Client: How does a binder cover exposed hydrophobic side chains while accommodating the charges around them? That is the problem on the strands of this GP46 family protein from Chromobacteriaceae.

The target sequence is: MDAFISPQTRDYDGTQVTSLENAVYLRLTTPRGSLWHDPTLGSRLHLLAREKDVARVRRLGEEYVREALQPLLDDGRALSLEVFGIRLERGFIAVYAQLTDANGNAVPLNAWVPVS

The starting minibinder is: QSFMFSLFNRAKASGKPDAWKILKNFGKLYQELLDQLSDDQAEQFLRIADKFAAAGGEDWDEFISLVPKSILAKLDPALLEKARKAYEDVINQ

Consultant: The target presents F84, I86, Y96 and P108, bordered by R58, E82, R87 and E89, and three binder helices meet them. All structures and outcomes here are computed rather than measured, so real binding may differ.

Client: What happens to complex formation with K to Y at binder position 12 plus G to L at position 27?

Consultant: It is predicted to be favoured. Y12 keeps lysine's contact with target P108 and adds a hydrogen bond to Q98. Where glycine only grazes the target, L27 rests against its F84, I86 and Y96. Either change could be responsible, and both enter the parent, the best design so far.

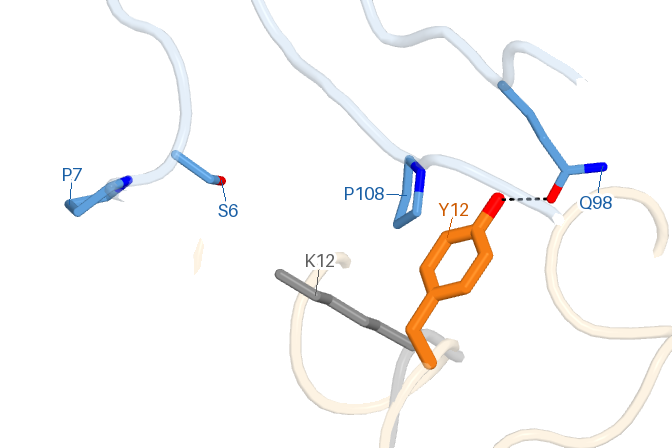
K to Y at position 12, with the old side chain gray, the new one orange, and target residues including Q98 and P108 blue. Throughout, dashed lines are the polar contacts of just the one model drawn; the discussion ignores those that don't recur across predictions.

Client: If S to D at position 2 is the only difference from that parent, does binding stay the same?

Consultant: No, it is predicted to fall sharply. Serine only brushes target W112, yet aspartate leaves no reliable binding arrangement. So faint a contact does not explain the loss.

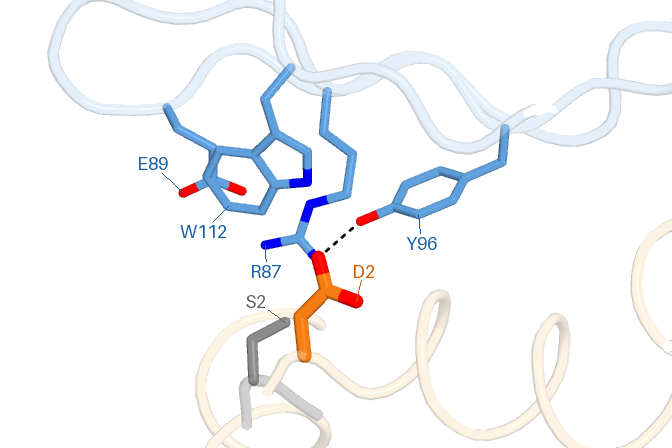
S to D at position 2, with target R87, E89, Y96 and W112.

Client: Does E to N at position 43 improve, impair or maintain binding?

Consultant: The prediction is severe impairment. Glutamate forms a salt bridge with target R87 and a hydrogen bond to the R90 backbone. Asparagine offers only a hydrogen bond to R87, a loss that probably outweighs any relief from repulsion by target E89.

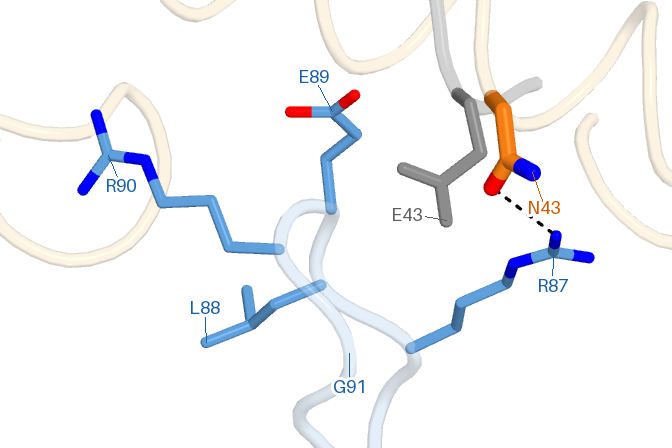
E to N at position 43, with target R87, E89 and R90.

Client: How does Q to E at position 31 affect complex formation?

Consultant: It is predicted to be strongly disfavoured, with no dependable placement. Glutamine lies against target R58 and I86 and hydrogen-bonds to the R87 backbone. Glutamate has a similar shape but cannot donate a hydrogen bond, which may be the problem.

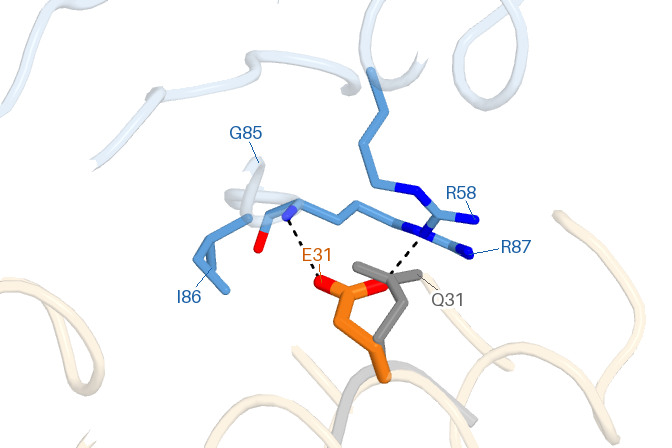
Q to E at position 31, with target R58, I86 and R87.

Client: Is binding unchanged by Y to F at position 12?

Consultant: No, a large decrease is expected, and the binder's position becomes uncertain. Phenylalanine keeps the ring but lacks the hydroxyl, suggesting that tyrosine's hydrogen bond to target Q98 matters beyond its packing against P108.

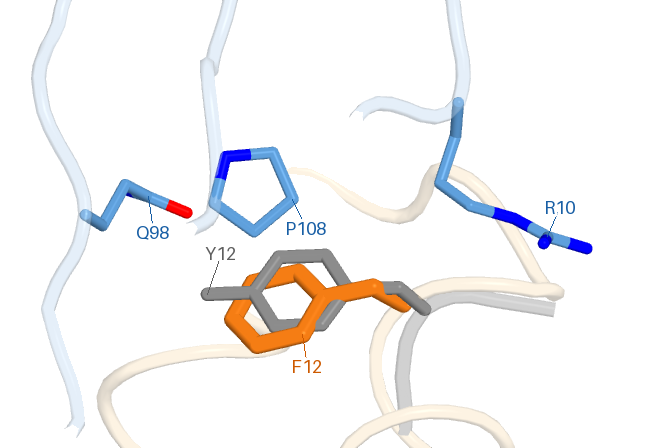
Y to F at position 12, with target R10, Q98 and P108.

Client: What is your estimate for W to V at position 20?

Consultant: Binding is predicted to suffer greatly. Tryptophan spreads across target E82, V83 and F84 on one strand and Y96, A97 and Q98 on another. Small, branched valine presumably cannot span them, and no convincing complex emerges.

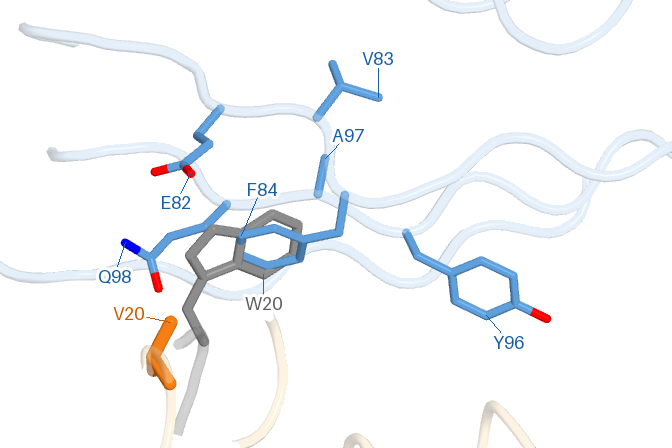
W to V at position 20, with target E82, F84, Y96 and Q98.

Client: What does Q to N at position 31 do to complex formation?

Consultant: It is predicted to be heavily disfavoured. Asparagine still touches target R58, but loses I86 and the bond to the R87 backbone, and the binder shifts. Being one carbon shorter, it probably cannot deliver its amide to the same spot.

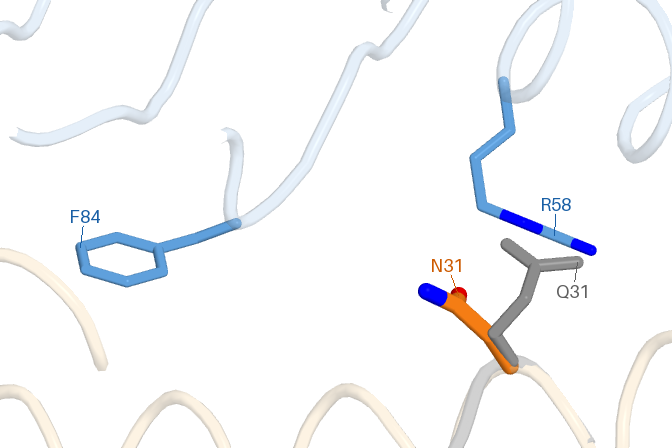
Q to N at position 31, with target R58 and F84 and the parent laid onto the new pose.

Client: Does binding hold steady with Q to W at position 31?

Consultant: No, modelled binding drops steeply, without a trustworthy arrangement. Tryptophan can donate a hydrogen bond, but its rigid bulk may not fit where glutamine sits beside target R58 and I86.

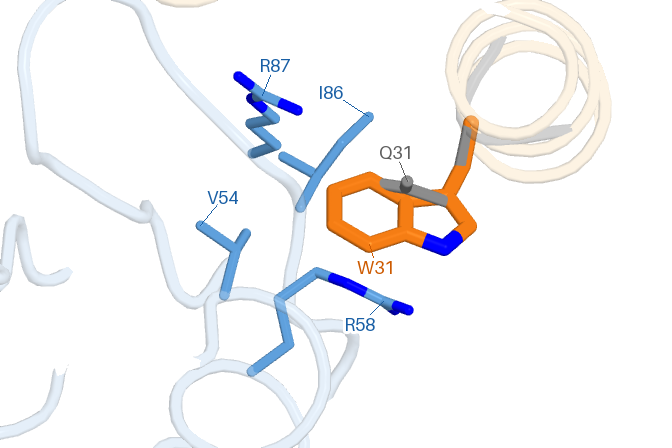
Q to W at position 31, overlaid on the parent's pose with target R58, I86 and R87.

Client: Do E to P at position 43 and D to I at position 50 together help, harm or maintain binding?

Consultant: They are expected to harm it greatly, leaving the complex unresolved. Isoleucine removes a like charge near target E89, but proline gives up the salt bridge to target R87 and may distort the third helix. This trial cannot separate their effects.

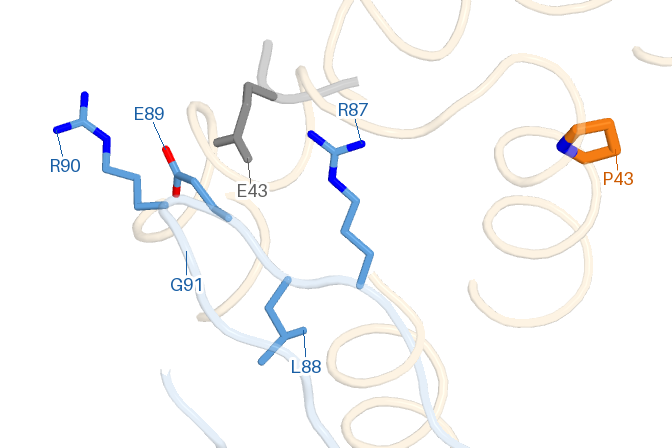
E to P at position 43, overlaid on the parent's pose with target R87, E89 and R90.

Client: What is the forecast for complex formation with K to L at position 28?

Consultant: Strongly disfavoured, with no reliable placement predicted. Lysine leans against target F84, which leucine might seem equally able to do, so the contacts leave this unexplained.

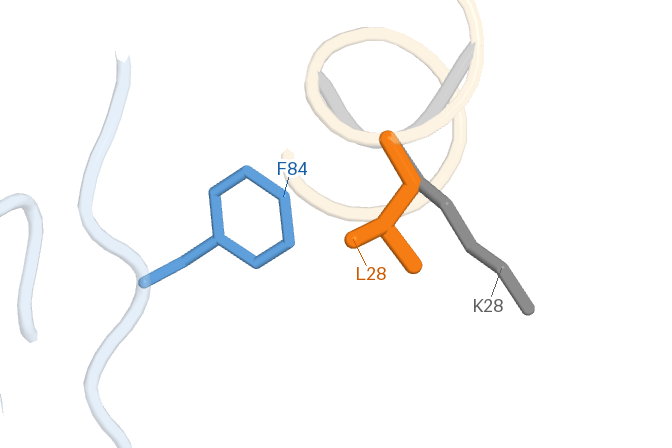
K to L at position 28, overlaid on the parent's pose with target F84.

Client: With only F to E at position 8, is binding the same?

Consultant: No, it is predicted to be far weaker, with no settled arrangement. Phenylalanine covers target Y96, P108 and L109. Burying a carboxylate on that largely nonpolar patch probably strips away its water with little compensation.

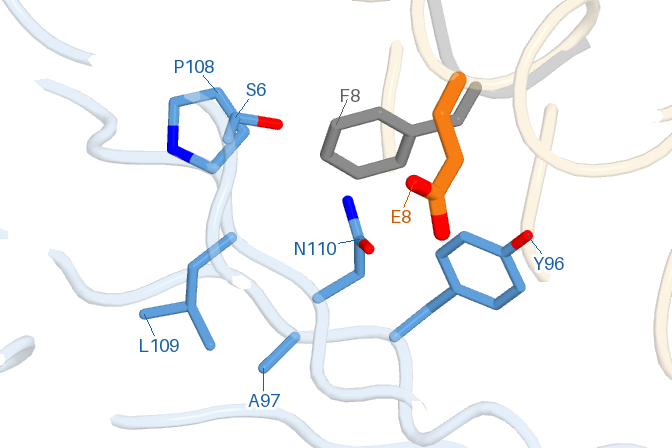
F to E at position 8, overlaid on the parent's pose with target Y96, P108 and L109.

Client: Is binding better, worse or similar with K to R at position 24?

Consultant: Much worse, by prediction. Arginine trades lysine's packing against target F84 for a salt bridge with E82. Meanwhile binder W20 loses contact with target E82, and binder Y12 its bond to target Q98. The new charge pair apparently fails to repay those losses.

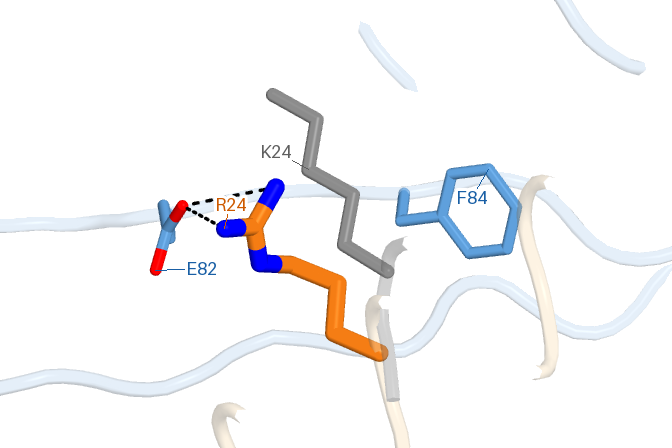
K to R at position 24, with target E82 and F84.

Client: How does complex formation respond to F to Q at position 5?

Consultant: It is predicted to be strongly favoured, and this becomes the parent. Phenylalanine contacts target F4, whereas glutamine lightly touches target Y96, N110 and W112. Binder Q31 also gains a hydrogen bond to target R58. A polar side chain may suit this spot better, though these contacts hardly explain so large a gain.

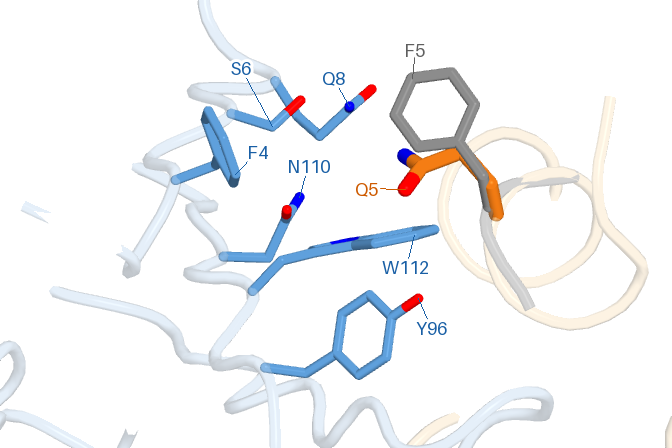
F to Q at position 5, with target F4, Y96, N110 and W112.

Client: Does Y to Q at position 12 leave binding as it is?

Consultant: No, computed binding falls greatly, with no clear placement. Glutamine can form hydrogen bonds, but probably lacks tyrosine's reach and flat surface against target Q98 and P108. Alongside the phenylalanine trial, this suggests that both ring and hydroxyl matter.

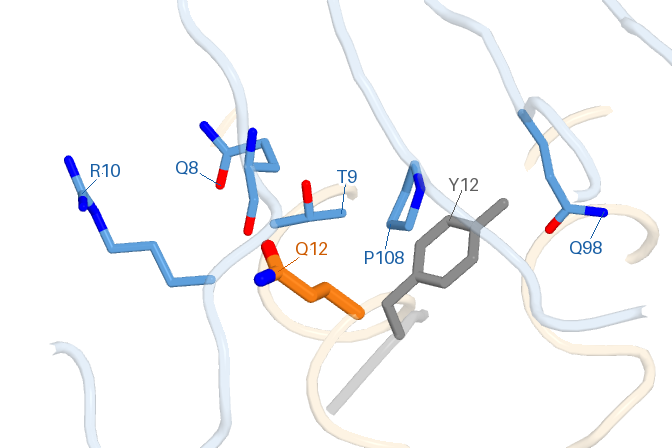
Y to Q at position 12, overlaid on the parent's pose with target Q98 and P108.

Client: How do you rate L to F at position 23?

Consultant: It is expected to improve binding, and is carried forward. Leucine has no consistent target contact in the parent, while phenylalanine reaches target Y96, plausibly extending the hydrophobic packing. Binder N9 also gains a hydrogen bond to target Q8.

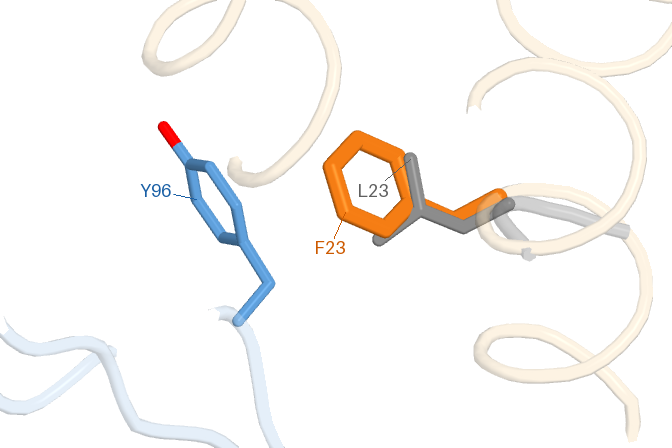
L to F at position 23, with target Y96.

Client: What follows for complex formation from L to V at position 27?

Consultant: It is predicted to be strongly disfavoured, with no credible arrangement. Leucine nestles among target F84, I86 and Y96. Valine is shorter and less suited to a helix, so it may fill that space poorly.

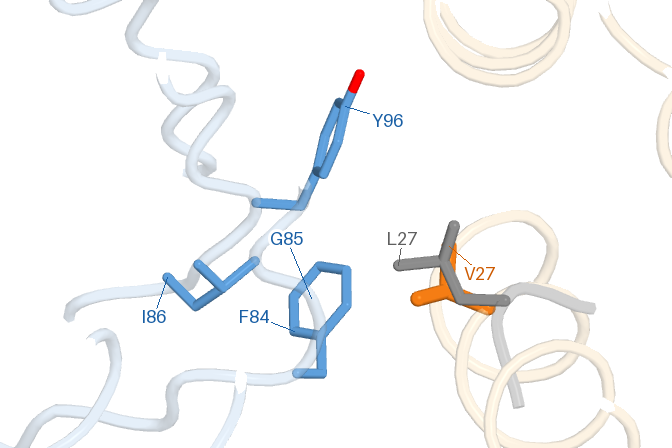
L to V at position 27, with target F84, I86 and Y96.

Client: If Q to E at position 44 is the sole change, does binding remain the same?

Consultant: Yes, predicted binding is about equal, and the parent stays. Neither side chain steadily contacts the target. Binder N9 loses its bond to target Q8, and binder Q31 its contact with target I86, at little apparent cost.

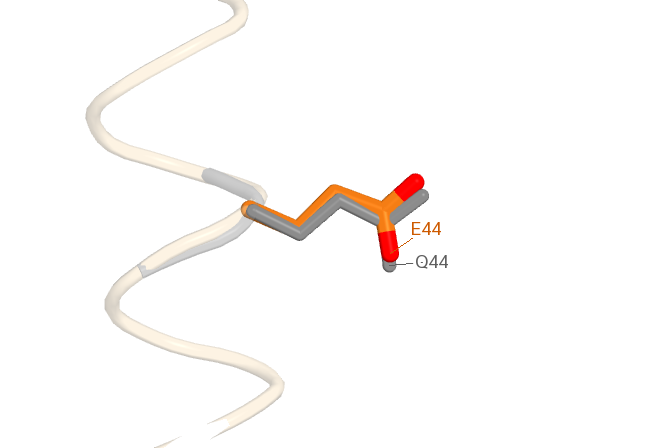
Q to E at position 44, with no target residue close enough to draw.

Client: Does L to Y at position 27 strengthen, weaken or preserve binding?

Consultant: It is predicted to weaken it greatly, leaving the placement doubtful. Tyrosine may be too bulky or polar for leucine's space among target F84, I86 and Y96. With the valine result, this suggests a narrow tolerance for shape.

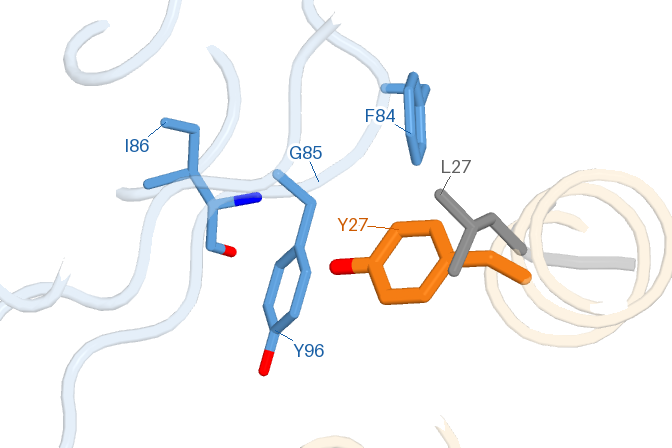
L to Y at position 27, with target F84, I86 and Y96.

Client: Which design is best overall?

Consultant: The one combining F to Q at position 5, K to Y at position 12, L to F at position 23 and G to L at position 27. It is predicted to bind far better than the start, with a confidently modelled interface in which Q5 hydrogen-bonds to target Y96 and N110.

Its sequence is: QSFMQSLFNRAYASGKPDAWKIFKNFLKLYQELLDQLSDDQAEQFLRIADKFAAAGGEDWDEFISLVPKSILAKLDPALLEKARKAYEDVINQ

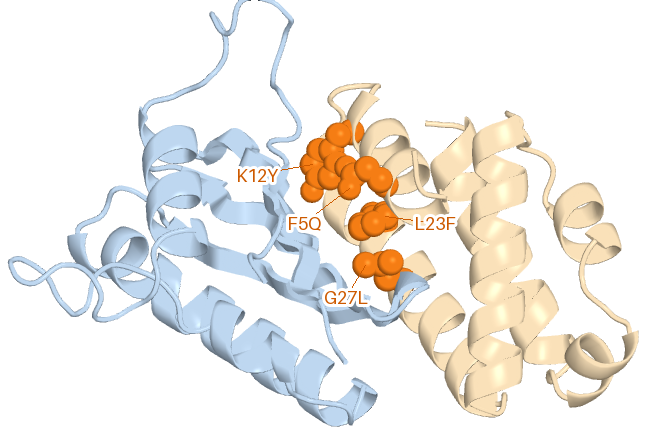
The final complex, with the target pale blue, the binder pale orange and side chains that differ from the start as orange spheres.

Client: So what does this target want from a binder?

Consultant: The predictions favour closely fitted hydrophobic cover for its strands: aromatics at binder positions 8, 20 and 23, and leucine at 27. Around these, they favour tyrosine at 12 for target Q98, glutamine at 31 for the target R87 backbone, glutamate at 43 for that arginine's charge, glutamine at 5, and lysines at 24 and 28 against target F84.

They argue against acidic residues at binder positions 2, 8 and 31, shrinking 20, resizing 27 or 31, and trading established packing for a new salt bridge at 24.